A phenylalanine on one strand of the target, a WbuC family cupin fold metalloprotein, lay between a lysine and a loop leucine at one end of the binding site. From there the site ran past arginines and a histidine-bearing strand to a short stretch of helix. Structures and binding effects throughout came from prediction, and none was measured.

Target sequence: MNRTDKGVTMIKVVTNDDVNGLNQKACEVERKRAHLNLHDNENANVQRLLMAMEPETYIAPHRHIEPHKWEMLVLLTGEMDLLIFDDDGQLLSRTPMSLTSTRIVQLPAKTWHTFVAKHAGTLALEIKEGPYIAKTDKDFAPWAPLEHSQGVPACLAALRKFAVGEHVSDLFKQKS

Starting binder, a 70-residue minibinder: QSSFSFSEEDDEREEMKDLLQQLLYLAEQARKGSSEAIREEMRAILELMRKRGKGPNTEEGEAIVALFLN

The two are predicted to dock like this:
Amino acid sequence: MNRTDKGVTMIKVVTNDDVNGLNQKACEVERKRAHLNLHDNENANVQRLLMAMEPETYIAPHRHIEPHKWEMLVLLTGEMDLLIFDDDGQLLSRTPMSLTSTRIVQLPAKTWHTFVAKHAGTLALEIKEGPYIAKTDKDFAPWAPLEHSQGVPACLAALRKFAVGEHVSDLFKQKS
Amino acid sequence: QSSFSFSEEDDEREEMKDLLQQLLYLAEQARKGSSEAIREEMRAILELMRKRGKGPNTEEGEAIVALFLN
């Protein structure tokens, strides 16, 4: 354990105004995301952040490759779906998340996943094992576009409609 | 109490991390079998990193892309 990170050294509070401001910022920016980091830096052993997103937000499908890199998301506002895939891009499950149904998901390492926000003003608390190490943190799905690439709008539209058993690649082929 | 005020620093930090991770991923794909499409995507990501500013992540991105210019 690297102890240059002193853990939690001060009381922090997140108010409804902070939440509303994050959601508004996500709506206003081109990336359609807004973040508030609660951990002090990337060396934190438990990383905690708020992420606001919009229906237009694209999170490239990915997995965390180190064997013990779990991740938890807690929905605070809005609605989103958790999408889980096999190695080939077949959708294995879609879990709708809302404040009246599934509110919390926890993912083990090596799980191909993404999230799609279903309504404006979707915000989640993300908790994950640290520290952050860029070279080993994420493995991106080869069957889906990276963020900022030209394939993103088509992929996002497909992810919104994607049924269990379908493959992402089939949707890019534009079935006639 | 401490206002977080939606610091641009958190957004910039998180986006820069994502960009470097994507660039590292593309570099690994290029080592397995380089193509012009991969190199074009690497250059596009580096350009976005440059727009965010100079710093250690952008310097690493520059070094990564330089390995695949030829």
């Amino acid at each position: 354990m690297n102890r240059t990170d002193k853990g939690v050294t001060m009381i922090k509070v997140v108010t409804n105004d902070d939440v509303n401001g994050l959601n508004q910022k996500a709506c206003e920016v081109e990336r359609k995301r807004a973040h508030l980091n609660l951990h002090d830096n990337e060396n934190a052993n438990v990383q905690r952040l708020l992420m606001a997103m919009e229906p237009e937000t694209y999170i490239a499908p990915h997995r965390h490759i180190e064997p013990h890199k779990w991740e938890m998301l807690v929905l605070l506002t809005g609605e989103m779906d958790l999408l889980i895939f096999d190695d080939d891009g077949q959708l294995l499950s879609r879990t709708p998340m809302s404040l009246t149904s599934t509110r919390i998901v926890q993912l083990p390492a090596k799980t191909w996943h993404t999230f799609v926000a279903k309504h404006a003003g979707t915000l989640a608390l993300e908790i994950k094992e640290g520290p952050y190490i860029a070279k080993t943190d994420k493995d991106f799905a080869p069957w889906a576009p990276l963020e900022h690439s030209q394939g993103v709008p088509a992929c996002l539209a497909a992810l919104r409609k994607f049924a269990v058993g379908e493959h992402v690649s089939d949707l890019f082929k534009q079935k006639s | 109490q401490s206002s977080f005020s939606f610091s641009e620093e958190d957004d910039e930090r998180e986006e820069m991390k994502d960009l470097l991770q994507q660039l590292l991923y593309l570099a690994e794909q290029a080592r397995k079998g380089s193509s012009e499409a991969i190199r074009e995507e690497m250059r596009a990501i580096l350009e976005l990193m440059r727009k965010r500013g100079k710093g250690p992540n952008t310097e690493e991105g520059e070094a990564i892309v330089a390995l695949f210019l030829n």

The binder met the site mainly through its first helix. Each variant made two swaps in the binder and was compared with the running best, initially the starting design.

## Variant 1

When Asp11Ser/Gln21Asp was introduced, predicted binding improved. In the binder's first helix, Ser11 kept a hydrogen bond to the backbone of target His35 but gave up the aspartate's other contacts, including a salt bridge to Lys25. Asp21 retained a hydrogen bond to target Tyr132 and formed a salt bridge with Lys138, despite the like charge of nearby Asp137. That bridge may have helped, although neither swap was tested alone. Both were carried forward.

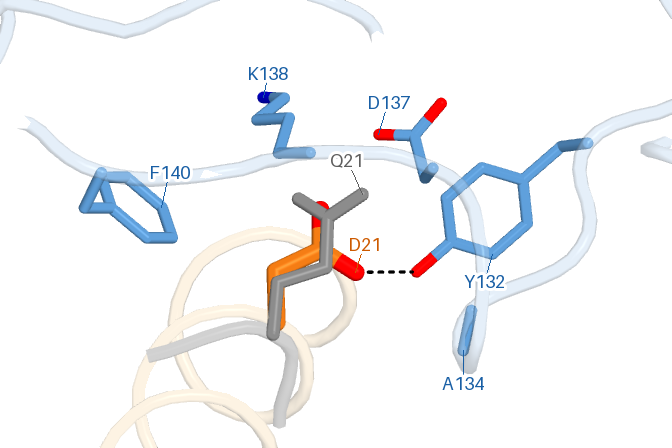
Gln21Asp near target Tyr132, Asp137, Lys138 and Phe140, with the old side chain gray, the new one orange and target residues blue. These views use one predicted model apiece and draw its polar contacts as dashes; some don't hold up in repeat predictions, and the text doesn't count them.

## Variant 2

In the models, Glu15Asp/Asp18Glu appeared to compromise binding. Binder Asp18 had formed salt bridges with target Arg31, Arg33 and Lys138, whereas the longer glutamate kept only the last. Asp15 gained a bridge to Arg31, apparently too little to compensate. This basic cluster therefore seemed sensitive to side-chain length as well as charge.

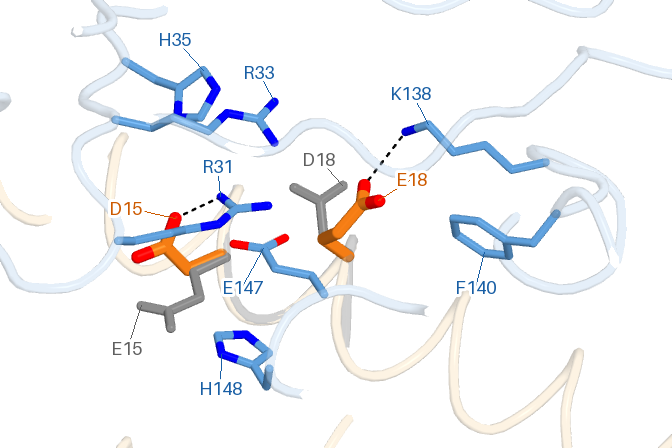
Asp18Glu and Glu15Asp near target Arg31, Arg33, Lys138 and Phe140.

## Variant 3

The predicted outcome of Phe6Tyr/Asp21Val was no real change in binding. In the binder's opening loop, Tyr6 lost the phenylalanine's contact with target Leu22 and only grazed Leu36. Val21 exchanged the aspartate's polar bonds for nonpolar contact with target Tyr132, Ala134, Lys138 and Phe140, while binder Tyr25 gained a hydrogen bond to the Phe140 backbone. Gains and losses may have cancelled, and the running best stood.

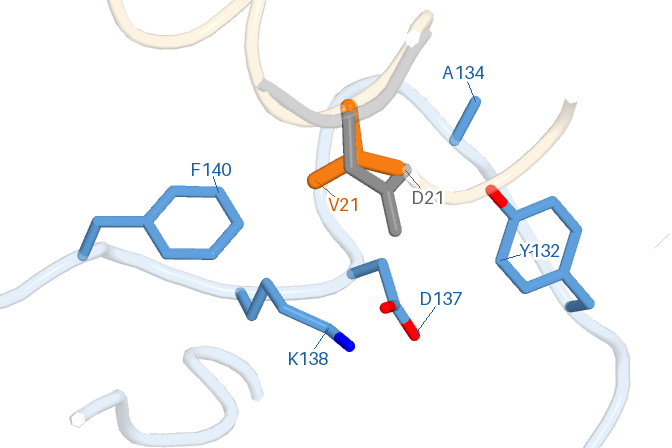
Asp21Val among target Tyr132, Ala134, Lys138 and Phe140.

## Variant 4

For Ser2Thr/Glu8Gln, the computed result was no appreciable change from the running best. Thr2 lost the serine's hydrogen bond to target Asp18, and neutral Gln8 lost the glutamate's salt bridge to target Lys25. Both bonds lay at the edge of the interface, where competition from water probably limited their value.

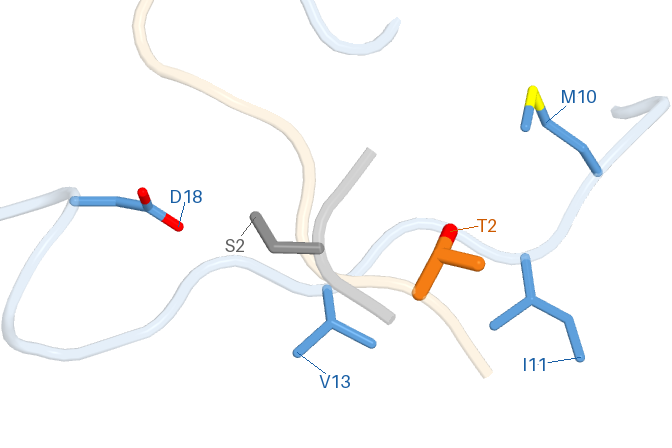
Ser2Thr near target Met10, Ile11, Val13 and Asp18.

## Variant 5

Following Ser7Ile/Glu28Arg, the binder was predicted to bind more strongly. Binder Ser7 had only brushed target His35, whereas Ile7 settled against Gly21, Leu22, Lys25 and Leu36, a largely nonpolar patch suited to a branched hydrocarbon. Further along the helix, Glu28 had lacked a steady partner. Arg28 formed a salt bridge with target Asp139 and hydrogen bonds to the backbone of Lys135 and Lys138. Either swap could have supplied the gain, and both joined the running best.

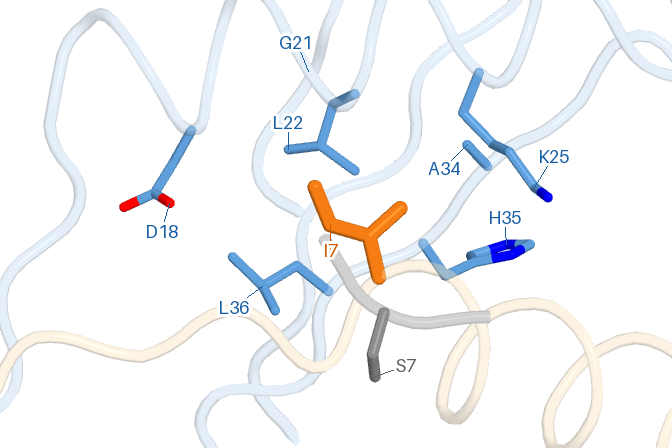
Ser7Ile beside target Gly21, Leu22, Lys25 and Leu36.

## Variant 6

With Ser2His/Arg13Lys in the running best, modelled binding was essentially unchanged. Neither residue at binder position 2 held a steady target contact. Binder Arg13 had paired with target Glu42 while lying near the like-charged Arg3, and Lys13 only skimmed Asn37 and Glu42. The lost attraction may have been offset by reduced repulsion.

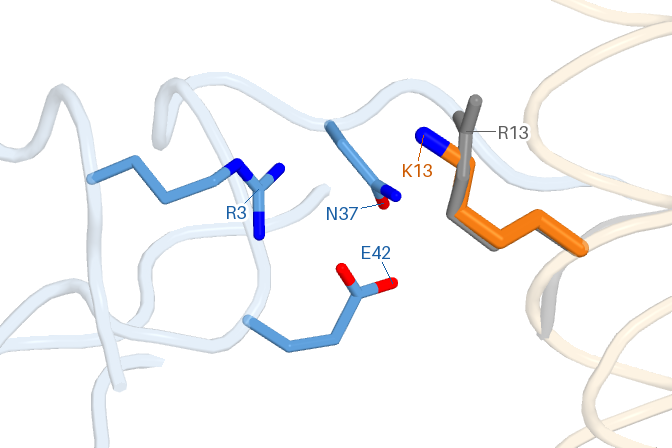
Arg13Lys near target Arg3, Asn37 and Glu42.

## Variant 7

According to the predictions, Glu8Asp/Glu60Asp appeared to be neutral. The shorter acid at binder position 8 still formed a salt bridge with target Lys25. Position 60, in the binder's third helix, had no lasting contact with the target in either form.

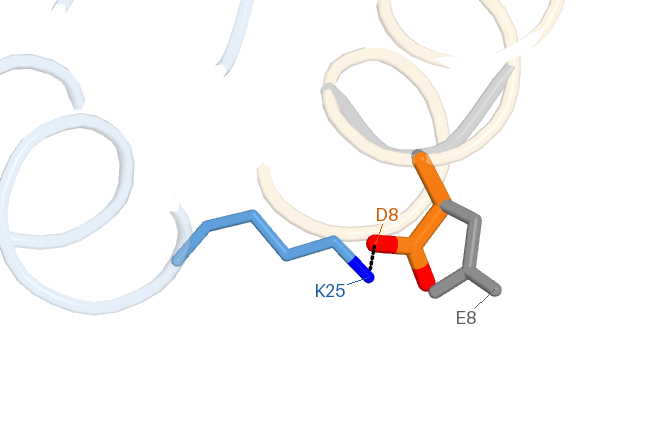
Glu8Asp beside target Lys25.

## Variant 8

The outcome of Ile7Met/Glu15Pro was a large loss of predicted binding. The variant could not be placed reliably on the target, so its contacts were unknown. Binder Ile7 had covered the patch around target Leu22, and Glu15 had rested against Arg31. Proline lacks the backbone hydrogen that a helix needs and probably disrupted the main binding helix, although a cost from methionine could not be excluded.

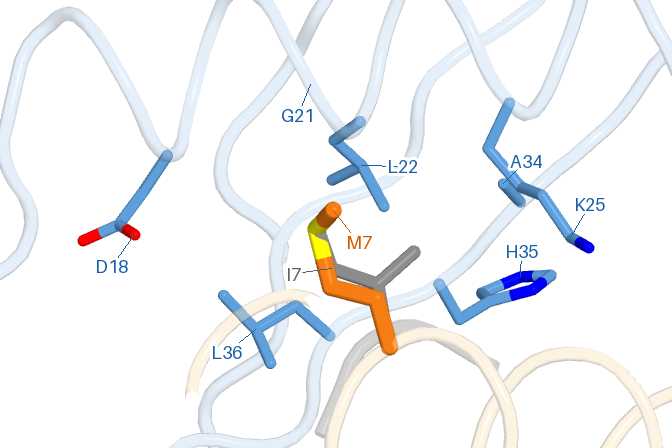
Ile7Met with target Gly21, Leu22, Lys25 and Leu36.

## Variant 9

Asp18Asn/Arg52Ile was a predicted regression from the running best. Binder Asn18 resembled aspartate in size but lacked its charge, and a hydrogen bond to target Glu147 replaced the salt bridges to Arg31, Arg33 and Lys138. In the second helix, Ile52 lost only a faint contact with target His148. Position 18 was thus the likelier cause, consistent with variant 2.

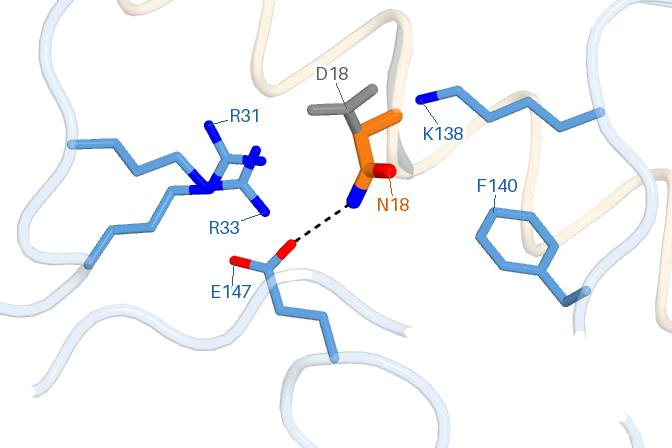
Asp18Asn near target Arg31, Arg33, Lys138 and Glu147.

## Variant 10

After Asp21Leu/Leu26Tyr, the binder was expected to bind more weakly. Leu21 lay against target Asp137, Lys138 and Phe140 but lost the salt bridge and all contact with Tyr132. Tyr26 met target Leu146, as leucine had. Binder Gln22 also lost its hydrogen bond to the Glu147 backbone. Since valine had been tolerated at position 21, lost charge alone was an unlikely explanation, and added bulk at either position may have shifted the helix.

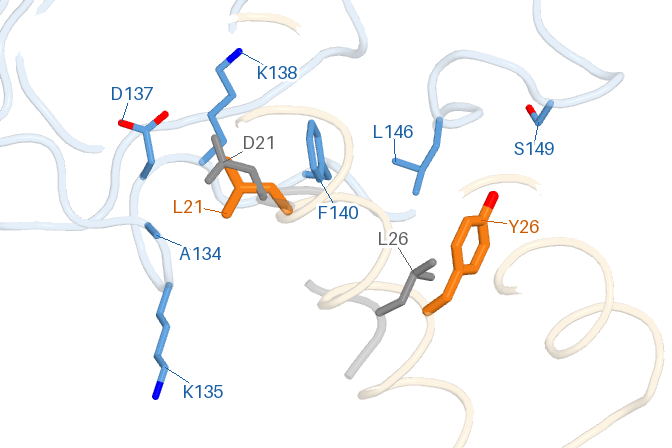
Asp21Leu and Leu26Tyr near target Asp137, Lys138, Phe140 and Leu146.

## Variant 11

When Gln22Arg/Glu41Lys was introduced, predicted binding weakened. Binder Arg22 kept the glutamine's contacts with target Phe140, Leu146 and the Glu147 backbone, and added a hydrogen bond to His148. Lys41, in the second helix, lost only marginal contacts with target Leu146 and Ser149. These contacts did not explain the decline.

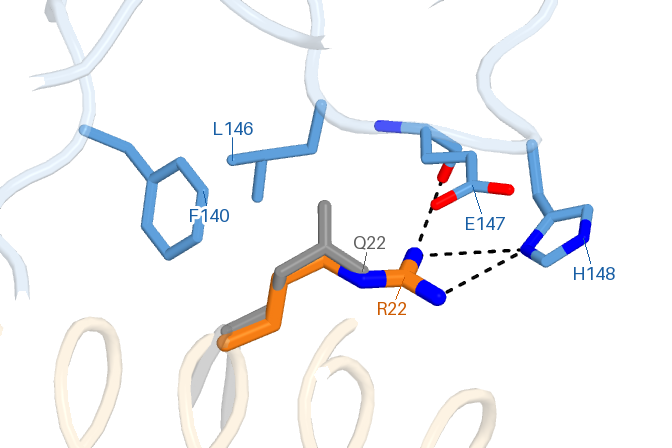
Gln22Arg near target Phe140, Leu146, Glu147 and His148.

## Variant 12

In the calculations, Phe4Ser/Arg13Gln appeared to have little effect on binding. Binder Phe4 had touched target Leu36 in the starting design but no longer held a steady contact, and neither did serine. Gln13 replaced the salt bridge to target Glu42 with a hydrogen bond and removed the charge near Arg3. As in variant 6, arginine seemed dispensable here.

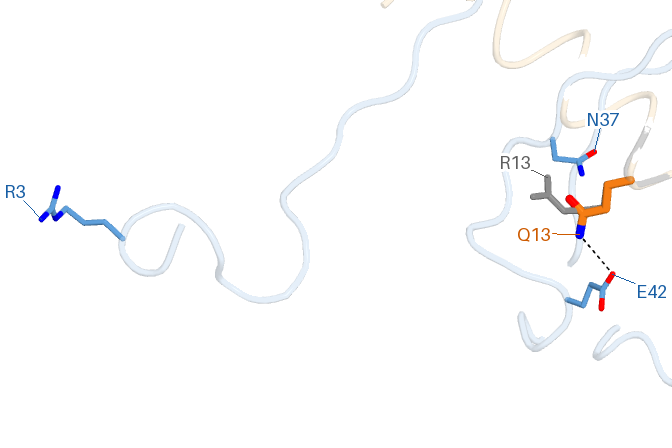
Arg13Gln near target Arg3, Asn37 and Glu42.

## Variant 13

The modelled outcome of Ile7Leu/Asp10Tyr was a loss of binding. Binder Leu7 still reached target Gly21, Leu22 and Leu36, but not Lys25. Tyr10 stayed against target His35, Leu36 and Asn37, yet lacked the aspartate's salt bridge to Arg3 and its hydrogen bond to the Asn37 backbone. The lost polar bonds were a plausible cause, though a poorer fit at position 7 may have contributed.

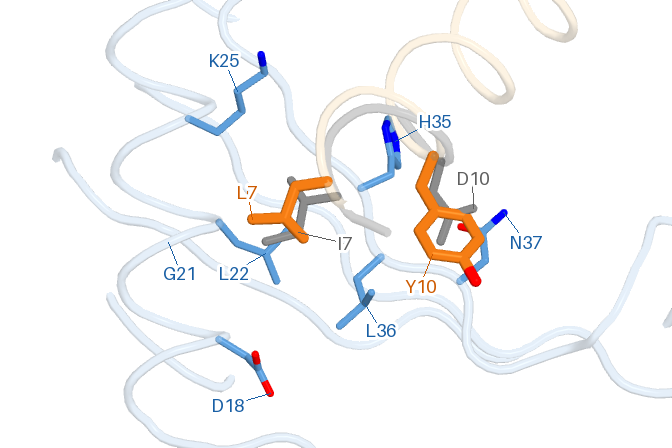
Ile7Leu and Asp10Tyr near target Leu22, Lys25, His35, Leu36 and Asn37.

## Variant 14

Asp10Ala/Asp18Pro was a severe predicted regression from the running best, and no dependable bound arrangement emerged. The swaps removed the binder carboxylates that had engaged target Arg3 and the Arg31, Arg33 and Lys138 cluster. They also put a proline in the middle of the first helix. Lost charge pairing and helix distortion could both have contributed.

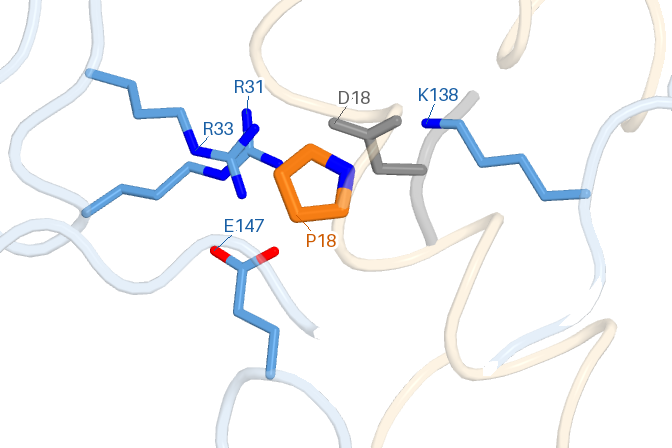
Asp18Pro, with the variant laid onto the earlier design's pose, near target Arg31, Arg33, Lys138 and Glu147.

## Variant 15

Following Glu14Lys/Gln22Glu, the binder was predicted to bind far more weakly, and its position on the target was uncertain. Binder Glu14 had lain against target His35, Asn37 and Leu49 and hydrogen-bonded to Asn37. Lysine reversed the charge and could not accept a hydrogen bond through its side chain. Glu22 introduced an acid where glutamine had bonded to the backbone of target Glu147. Either change might have unsettled the interface.

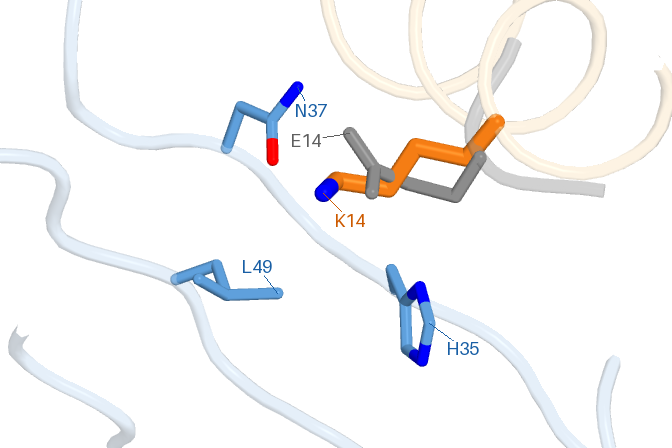
Glu14Lys with target His35, Asn37 and Leu49.

## Variant 16

With Asp10Glu/Gln22Glu in the running best, computed binding weakened. Binder Glu10 kept the bond to the backbone of target Asn37 but lost Arg3 and His35, and neighboring Glu14 lost contact with Leu49. Glu22 preserved the glutamine's contacts while placing a negative charge near target Glu147. Because this variant still docked with Glu22, Lys14 was the likelier source of the larger loss in variant 15.

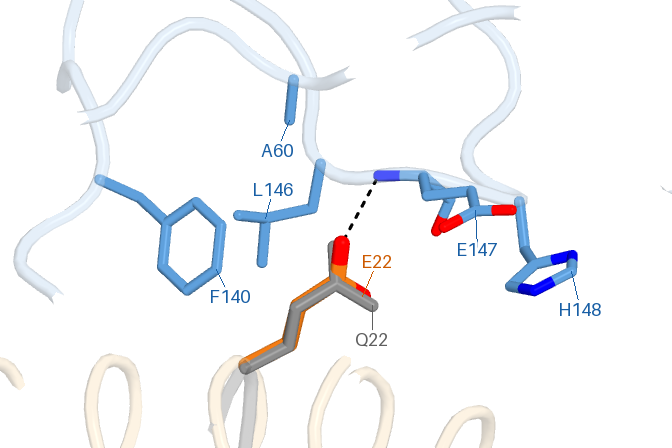
Gln22Glu near target Phe140, Leu146, Glu147 and His148.

## Variant 17

By prediction, Ser11Thr/Asp21Glu appeared to be neutral. Binder Thr11 kept the hydrogen bond to the backbone of target His35 and added contact with Ala34. Glu21 preserved both the hydrogen bond to target Tyr132 and the salt bridge to Lys138. Unlike position 18, this position seemed to accommodate the longer acid.

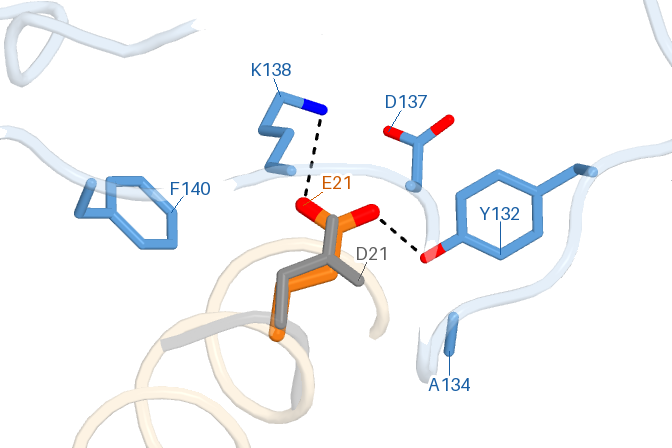
Asp21Glu near target Tyr132, Asp137, Lys138 and Phe140.

## Final design and preferences of the target

The best design overall was variant 5, which carried Ser7Ile/Asp11Ser/Gln21Asp/Glu28Arg. It was predicted to bind better than the starting design, and its interface was modelled with confidence.

Final binder sequence: QSSFSFIEEDSEREEMKDLLDQLLYLARQARKGSSEAIREEMRAILELMRKRGKGPNTEEGEAIVALFLN

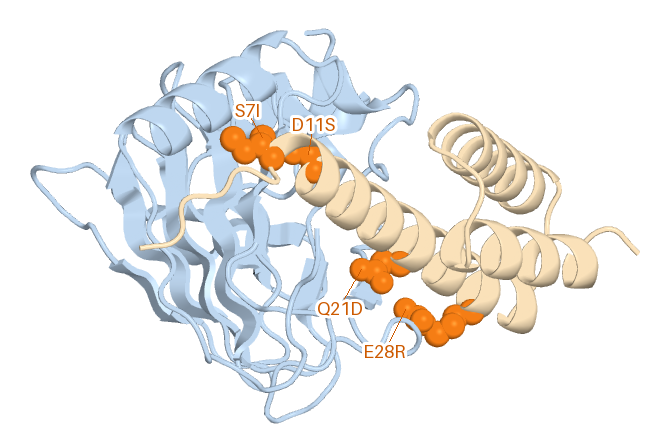
The final complex, with the target pale blue, the binder pale orange and side chains that differ from the start as orange spheres.

The predictions favored an unbroken first helix with acids along its center, although paired swaps left each individual preference an inference. Aspartate suited binder position 18, facing target Arg31, Arg33 and Lys138, and position 10, facing Arg3 and the Asn37 backbone. Glutamate suited position 14, beside target His35 and Asn37. At the ends of this face, the favored design used Ile7 against the patch at target Leu22 and Leu36, and Arg28 against Asp139 and nearby backbone.

Binder position 11 took a small hydroxyl side chain directed at the backbone of target His35. Position 21, near target Tyr132 and Lys138, accepted aspartate, glutamate or valine. Neutral Gln22 was preferred beside target Glu147, while binder Tyr25, which was never varied, covered target Phe140 and Leu146. Binder positions 2, 4, 6, 8, 13 and 60 tolerated the swaps tried.

The predictions argued most strongly against proline in the binding helix and lysine at position 14. They also disfavored lengthening or neutralizing the binder's Asp10 and Asp18, charging position 22, and combining Leu21 with Tyr26.